Scientist: The target is the acid stress-induced BolA-like protein IbaG/YrbA from Pleionea mediterranea: MAPEEIKQILEQAFDGADVAADGDGSHFKVRLVSETFDGLRPVKKQQMVYQVLNDHIKSGAIHALSIETYTPQEWEKASKLQLG

The starting minibinder is: SLKAIRKRVVKEFEDVMNELWYMLDRVKELAVLEGDKKAALKLIKKIKKILKKNIKKYGKKAKELGAEVLEKLGMLAKGFSDTVDDVEKAIKNQ

In silico complex, binder last:
């Protein structure tokens, strides 16, 4: 599956989120910035994203998935810590 | 009760995983803000050691508590491990 397809799925699931997706067809990296993550610890934010993509992970369409999740407040700092 | 034990084991593993996610944030600070790739990679090695130890410890408990618990812990561990591998690769290619 294509990274754009993952991006669209996540945008539909997380209304108003800033979603970035990249990948090579089976190994994907996603970043979500959303107010829905407010007050949540990292594991809970990760679980919310995994649940949306679970069927694709189970089918093997997504073999490896790197997930970064931020509130807008967290992203202000984290955007300055991006590697590459 | 068995239900309470399952909940406790999941919560304990989640607490470990949350701390590991915070440590991964520290890896990024070391690599980017401080420019210290060596320290960042050393901290990744520590993160992986802690993860491996806790996967072994909680994996044994999860097997005794049922497939649902084992599957949940496995998802948390894999999601984190995939992300750490990506961060490590990015640091080494920097």
């Amino acid at each position: 599956m294509a990274p754009e397809e993952i991006k669209q799925i996540l945008e539909q699931a997380f209304d108003g989120a800033d979603v970035a997706a990249d990948g090579d067809g089976s190994h994907f990296k996603v970043r979500l910035v959303s107010e829905t993550f407010d007050g949540l610890r990292p594991v809970k934010k990760q679980q919310m994203v995994y649940q949306v993509l679970n069927d694709h992970i189970k089918s093997g369409a997504i073999h490896a998935l790197s997930i970064e999740t931020y509130t807008p407040q967290e992203w202000e700092k984290a955007s300055k810590l991006q590697l590459g | 009760s068995l239900k309470a034990i399952r909940k406790r084991v999941v919560k304990e593993f989640e607490d470990v995983m949350n701390e590991l996610w915070y440590m991964l944030d520290r890896v990024k600070e070391l690599a980017v803000l401080e420019g210290d790739k060596k320290a960042a990679l050393k901290l990744i090695k520590k993160i992986k050691k802690i993860l491996k130890k806790n996967i072994k410890k909680y994996g044994k408990k999860a097997k005794e508590l049922g497939a649902e618990v084992l599957e949940k812990l496995g998802m948390l561990a894999k999601g984190f491990s995939d992300t750490v591998d990506d961060v490590e690769k990015a640091i080494k290619n920097q």

Where do they meet?

Colleague: The binder's first helix runs past target Arg41, Pro42 and Val43 toward Leu81 and Leu83. Its third helix lies along target Gln47, Tyr50 and the strand from Ala64 to Ile67. All structures and binding effects here are predicted, not measured.

Scientist: Take p.Asn18Trp/p.Asp82Ile first. Is predicted binding up, down or flat?

Colleague: Far down. Binder Asn18, in the first helix, hydrogen-bonds to the backbone of target Val43, and binder Asp82, in the third, to that of target Leu65. The variant has no reliable placement. Losing either polar anchor could be responsible, and the starting design remains the baseline.

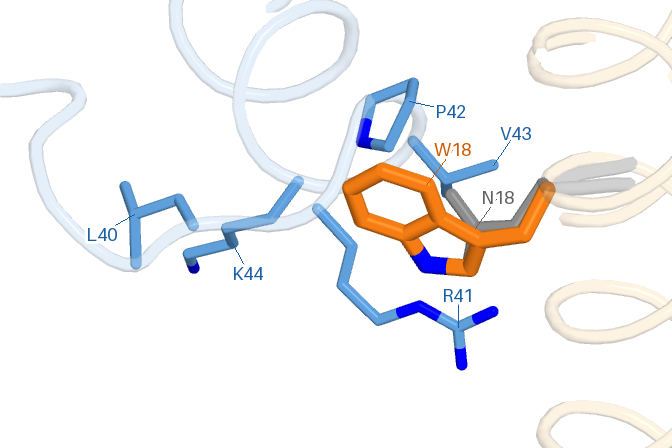
The p.Asn18Trp variant overlaid near target Arg41, Pro42 and Val43, with the old side chain gray, the new one orange and target residues blue. Each close-up shows one of several predicted models, with close polar atoms joined by dashes; only those that persist from model to model count as bonds in the text.

Scientist: How does p.Asn18Trp/p.Val32Trp compare with the baseline?

Colleague: It is predicted to bind far more weakly, again without a dependable pose. Binder Val32, later in the first helix, normally rests against target Leu81 and Leu83. Either tryptophan might be too bulky.

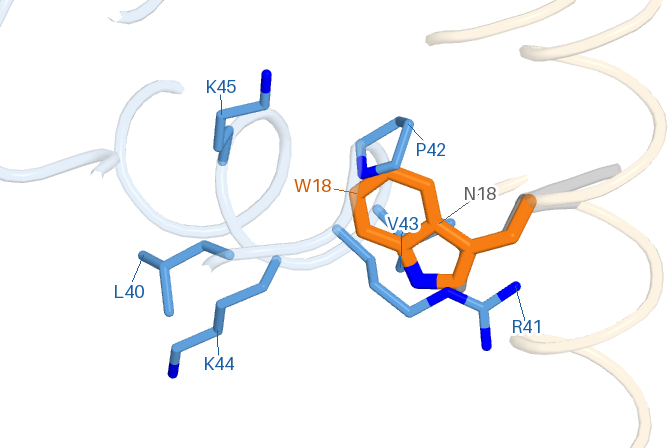
The p.Asn18Trp substitution overlaid beside target Leu40 through Lys45.

Scientist: Does p.Thr83Asn make a better or a worse binder?

Colleague: Neither; the prediction stays comparable. In the binder's third helix, asparagine keeps threonine's hydrogen bond to the backbone of target Ile67 and adds one to target Ser66. Binder Asp86 loses its salt bridge to target Lys29, however. The baseline stands.

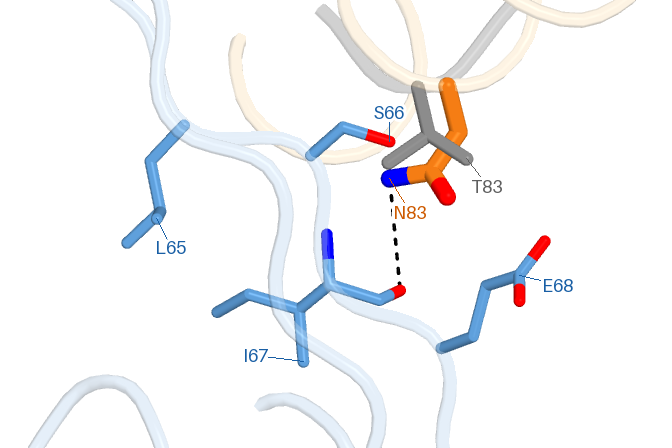
The p.Thr83Asn substitution with target Leu65 through Glu68.

Scientist: Does p.Glu29Asp help or harm?

Colleague: It harms predicted binding. This first-helix residue keeps its salt bridge to target Lys77, but the binder shifts, parting its Val32 from target Leu83 and its Leu33 from target Leu81. Perhaps the shorter acid holds the bridge at the expense of that hydrophobic contact.

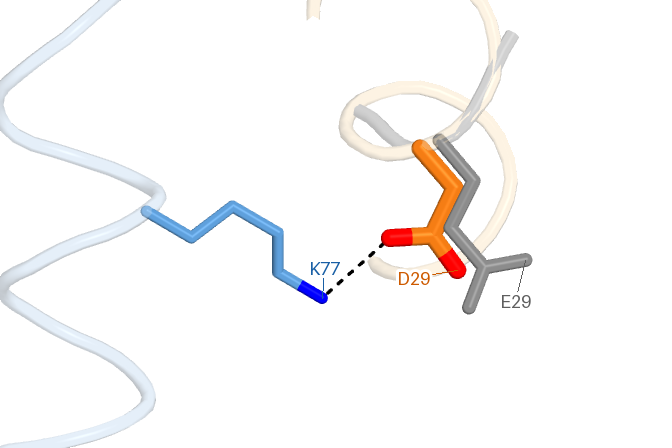
The p.Glu29Asp substitution at target Lys77, with the old binder superimposed.

Scientist: True or false: p.Glu14Gln makes a weaker binder.

Colleague: True, far weaker in the prediction, with no trustworthy pose. Binder Glu14, in the first helix, touches target Val43 and hydrogen-bonds to target Gln47. Glutamine could in principle do both, so the contacts don't explain this.

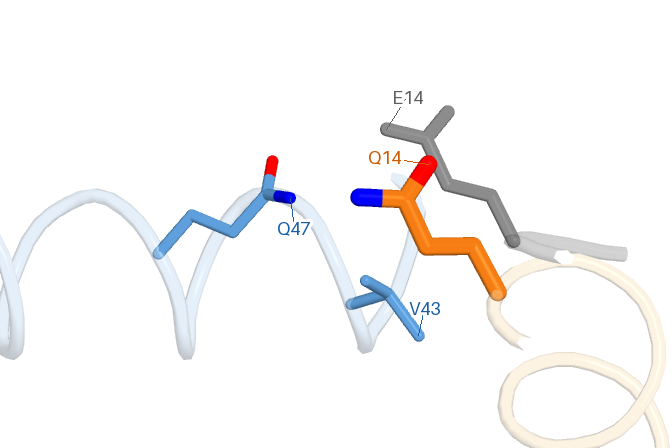
The p.Glu14Gln substitution with target Val43 and Gln47.

Scientist: Is the binder improved by p.Asn18Asp/p.Ile91Val?

Colleague: It appears not; predicted binding hardly changes. Binder Asp18 retains the backbone bond to target Val43. It and binder Glu14 now form salt bridges with target Arg41, while binder Glu19 loses its own. In the third helix, binder Val91 touches target Leu83 as isoleucine does. Neither substitution is kept.

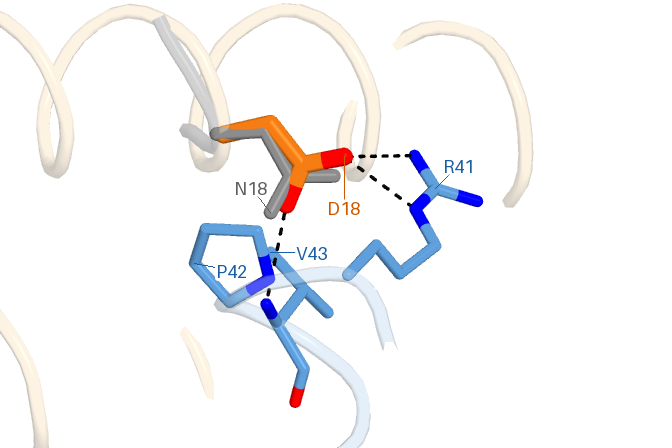
The p.Asn18Asp substitution with target Arg41, Pro42 and Val43.

Scientist: Up, down or flat for p.Leu33Lys?

Colleague: Flat, as modelled. Binder Leu33 leans on target Leu81, whereas lysine only grazes it, so this first-helix contact seems dispensable on its own.

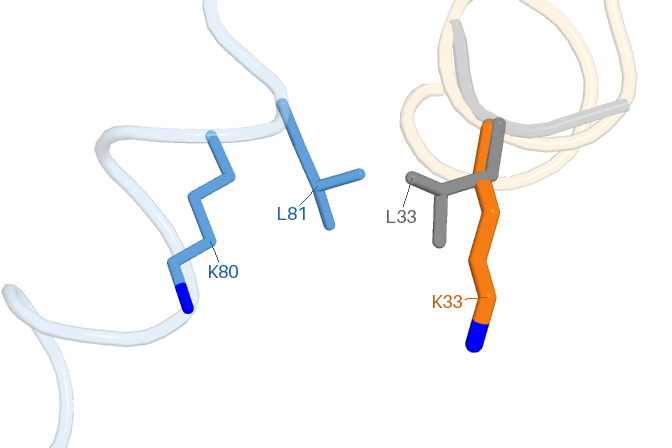
The p.Leu33Lys substitution with target Lys80 and Leu81.

Scientist: How does p.Asp82Ser/p.Asp86Ala bind relative to the baseline?

Colleague: About equally, by prediction. Binder Ser82 sits against target Ser66, giving up the backbone bond to target Leu65. Binder Ala86 loses the bridge to target Lys29 and makes no lasting contact. A new hydrogen bond from binder Thr83 to target Ser66 may compensate. Neither acid looks essential, but the baseline is unchanged.

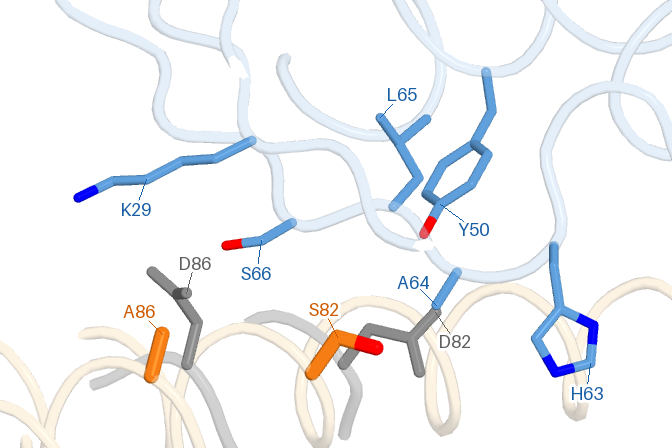
The p.Asp82Ser/p.Asp86Ala substitutions near target Lys29, Leu65 and Ser66.

Scientist: Would p.Lys28Val give a better or a worse binder?

Colleague: A worse one, in the model. Binder Lys28, in the first helix, forms a salt bridge with target Glu68. Valine cannot, and lies against target Lys77 and Leu81 instead. The binder shifts, and its Val32 leaves target Leu83 while its Leu33 leaves target Leu81. The bridge may hold this helix in position.

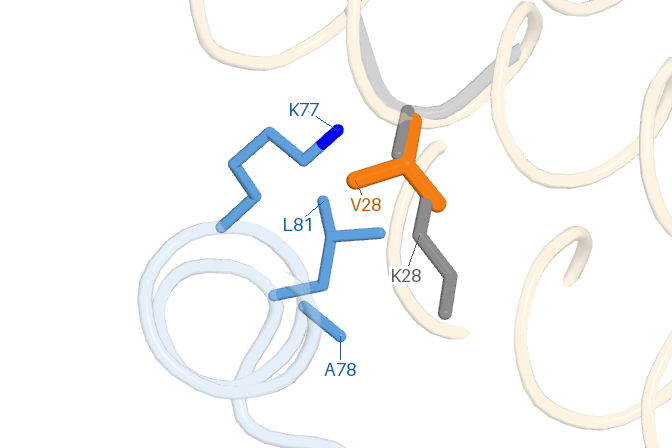
The p.Lys28Val substitution near target Lys77, Ala78 and Leu81, with the old binder superimposed.

Scientist: Tell me plainly whether p.Gly79Met helps or harms.

Colleague: It helps predicted binding and becomes the baseline. Binder Gly79, in the third helix, scarcely reaches target Tyr50 and Leu65. Methionine nestles against target Gln46, Gln47 and Tyr50, probably filling empty space with its long, flexible, nonpolar side chain. The gain comes even though binder Glu14 loses its hold on target Val43 and Gln47.

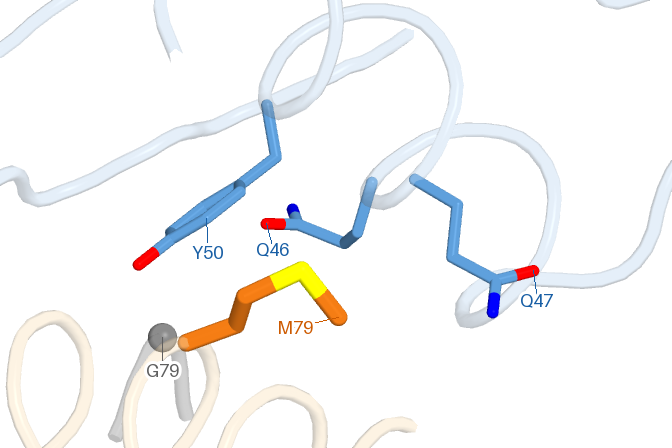
The p.Gly79Met substitution with target Gln46, Gln47 and Tyr50.

Scientist: True or false: p.Asn18Trp/p.Tyr22Val weakens binding.

Colleague: True, it is predicted to be far weaker, with no convincing placement. Binder Tyr22, in the first helix, covers target Pro42, which a small valine might not reach. Tryptophan at binder position 18 is a recurring suspect, but it has not appeared alone.

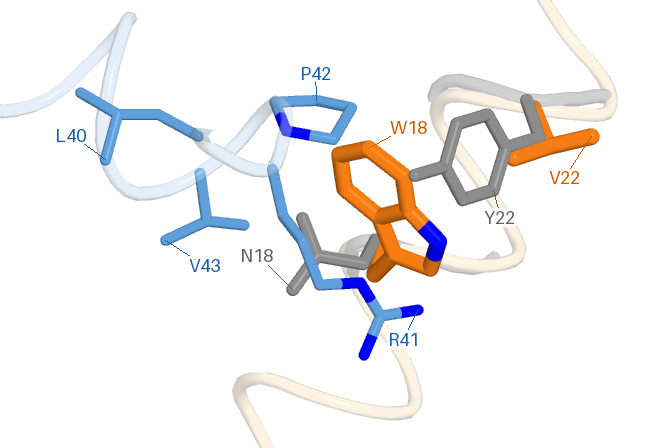
The p.Asn18Trp/p.Tyr22Val variant overlaid beside target Leu40 through Val43.

Scientist: Does p.Thr83Asn improve the baseline that carries Met79?

Colleague: It appears not; the prediction is about the same. Asparagine again keeps the backbone bond to target Ile67 and adds a bond to target Ser66, this time with no loss elsewhere. An extra hydrogen bond need not pay, possibly because it only replaces one to water. Threonine stays.

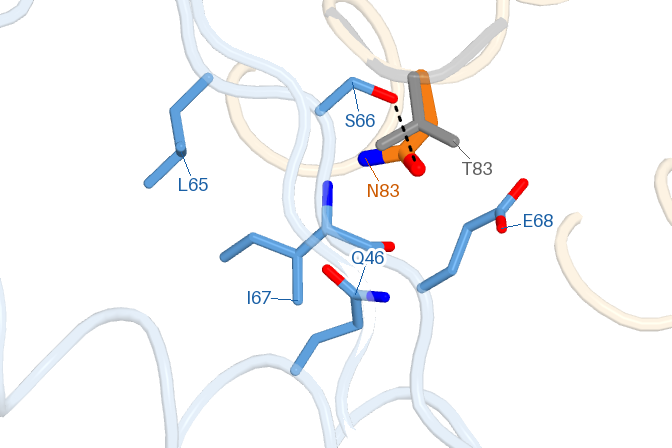
The p.Thr83Asn substitution near target Gln46, Ser66 and Ile67.

Scientist: Is p.Lys28Leu up, down or flat?

Colleague: Sharply down, as computed. In this baseline, binder Lys28 both bridges to target Glu68 and hydrogen-bonds to target Tyr70. Leucine trades these for contact with target Ala78 and Leu81. As with valine, the pose moves and binder Val32 and Leu33 lose contacts with the target leucines, suggesting that nonpolar contact cannot replace the charge pair.

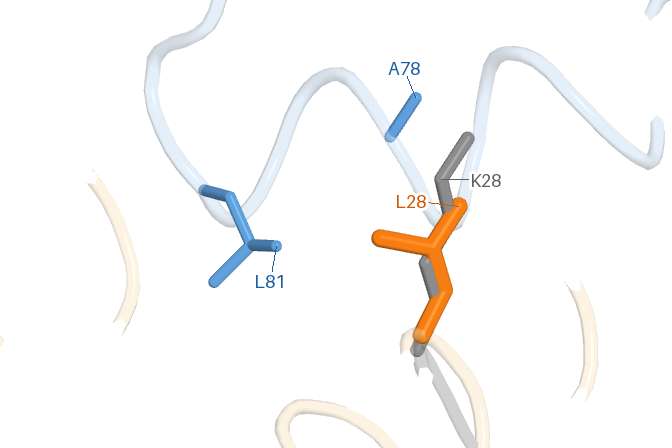
The p.Lys28Leu substitution near target Ala78 and Leu81, with the old binder superimposed.

Scientist: Describe how p.Glu14Met binds compared with the baseline.

Colleague: Much the same, by prediction, so it is not adopted. Binder Glu14 now only brushes target Val43 and Gln47, and methionine settles against Val43. The charge is evidently not required in this background, which leaves the earlier glutamine result unexplained.

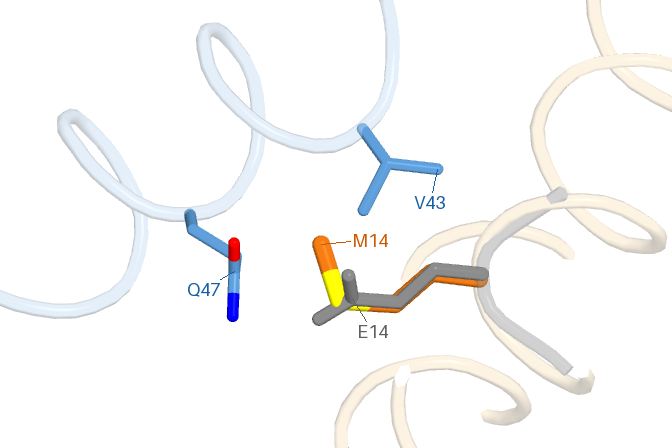
The p.Glu14Met substitution with target Val43 and Gln47.

Scientist: Is p.Val32Ala/p.Ala90Leu a better or a worse binder?

Colleague: Neither; it is modelled as comparable. Binder Ala32 keeps only faint contact with target Leu81 and Leu83. In the third helix, binder Ala90 touches target Leu83, whereas leucine merely skims target Lys29. This patch seems to tolerate looser contact. The baseline holds.

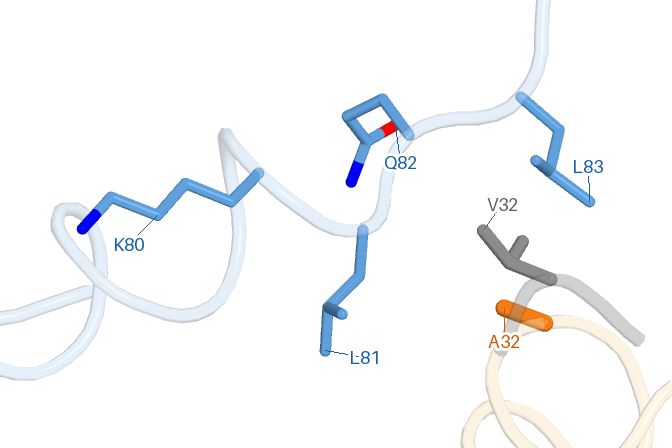
The p.Val32Ala substitution with target Lys80 through Leu83.

Scientist: Does p.Met79Asn help or harm?

Colleague: It harms predicted binding. Asparagine still touches target Tyr50 and hydrogen-bonds to target Gln46 and the Ile67 backbone, but loses methionine's snug fit against target Gln46 and Gln47. Together with the glycine result, this suggests that the spot rewards nonpolar bulk more than hydrogen bonds.

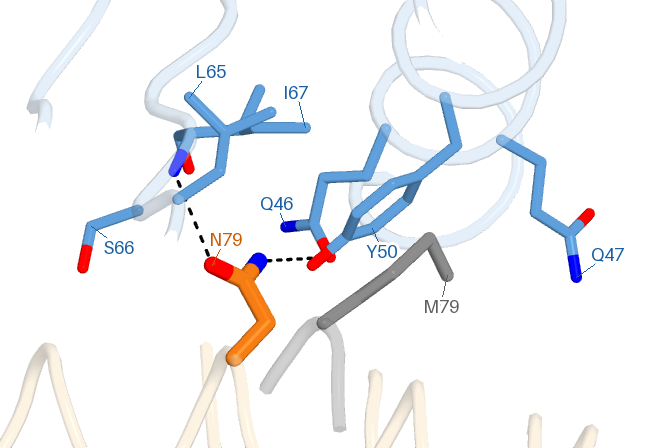
The p.Met79Asn substitution near target Gln46, Gln47, Tyr50 and Ile67.

Scientist: True or false: p.Ala90Arg/p.Ile91Val makes a weaker binder.

Colleague: False; it is predicted to be stronger and becomes the baseline. Binder Arg90 keeps contact with target Leu83, lies along target Lys29 and hydrogen-bonds to the backbone of target Gly84. Binder Val91 stays against Leu83, joined by binder Gln94. These gains seem to outweigh the like charges of Arg90 and Lys29, and the lost bridge from binder Asp86 to Lys29. Neither substitution appears alone, so they share the credit.

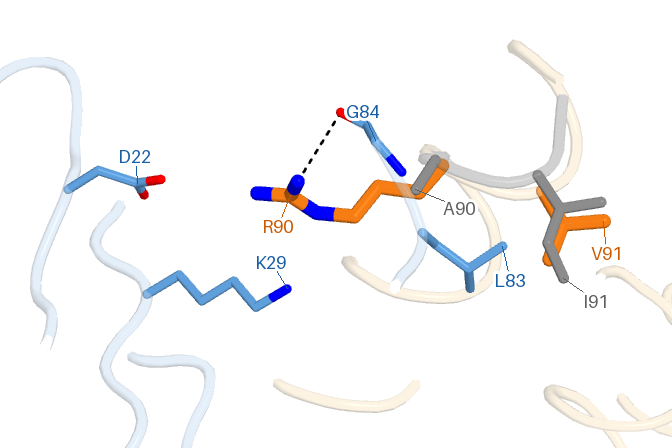
The p.Ala90Arg/p.Ile91Val substitutions with target Asp22, Lys29, Leu83 and Gly84.

Scientist: Is this binder improved by p.Leu33His/p.Leu76Lys?

Colleague: It appears not; predicted binding worsens greatly, and the placement is uncertain. In the baseline, binder Leu33 touches target Leu81, and binder Leu76, in the third helix, touches target Gln47. Since position 33 tolerated lysine, burying a charge at 76 is the likelier cause, though histidine is not cleared.

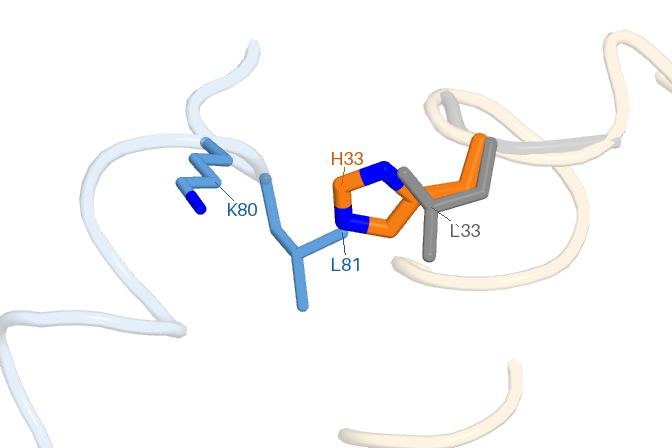
The p.Leu33His substitution overlaid near target Lys80 and Leu81.

Scientist: Which design is best overall?

Colleague: The one carrying p.Gly79Met/p.Ala90Arg/p.Ile91Val, predicted to bind far better than the start, with a confidently modelled interface: SLKAIRKRVVKEFEDVMNELWYMLDRVKELAVLEGDKKAALKLIKKIKKILKKNIKKYGKKAKELGAEVLEKLGMLAKMFSDTVDDVEKRVKNQ

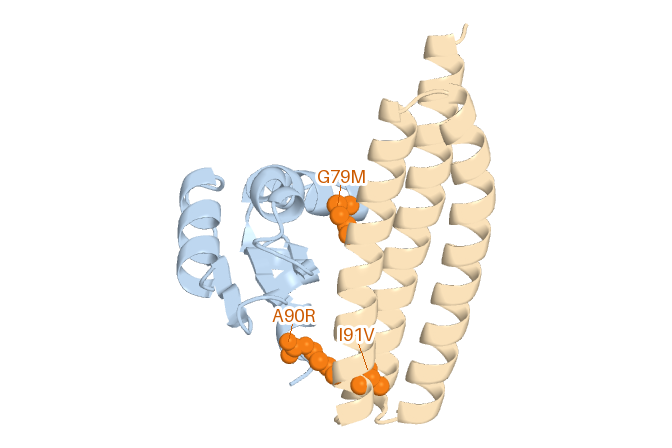
The final complex, with the target pale blue, the binder pale orange and side chains that differ from the start as orange spheres.

Scientist: So what does this target want from a binder?

Colleague: The predictions favor a long nonpolar side chain at binder position 79, against target Gln46, Gln47 and Tyr50. They favor binder Lys28 paired with target Glu68, a full-length Glu29 reaching target Lys77, and the combination of Arg90 and Val91 around target Leu83. Asparagine or aspartate at binder position 18 preserves the backbone bond to target Val43, as threonine or asparagine at 83 does to target Ile67. Binder Trp21 and Tyr22 cover target Pro42, though their separate contributions are unknown. Binder positions 32, 33, 82 and 86 tolerate some smaller or more polar residues.

The predictions disfavor valine or leucine at binder position 28, aspartate at 29, glycine or asparagine at 79 and, in the starting design, glutamine at 14. Tryptophan at 18 and lysine at 76 also look risky, although each appears only alongside another substitution.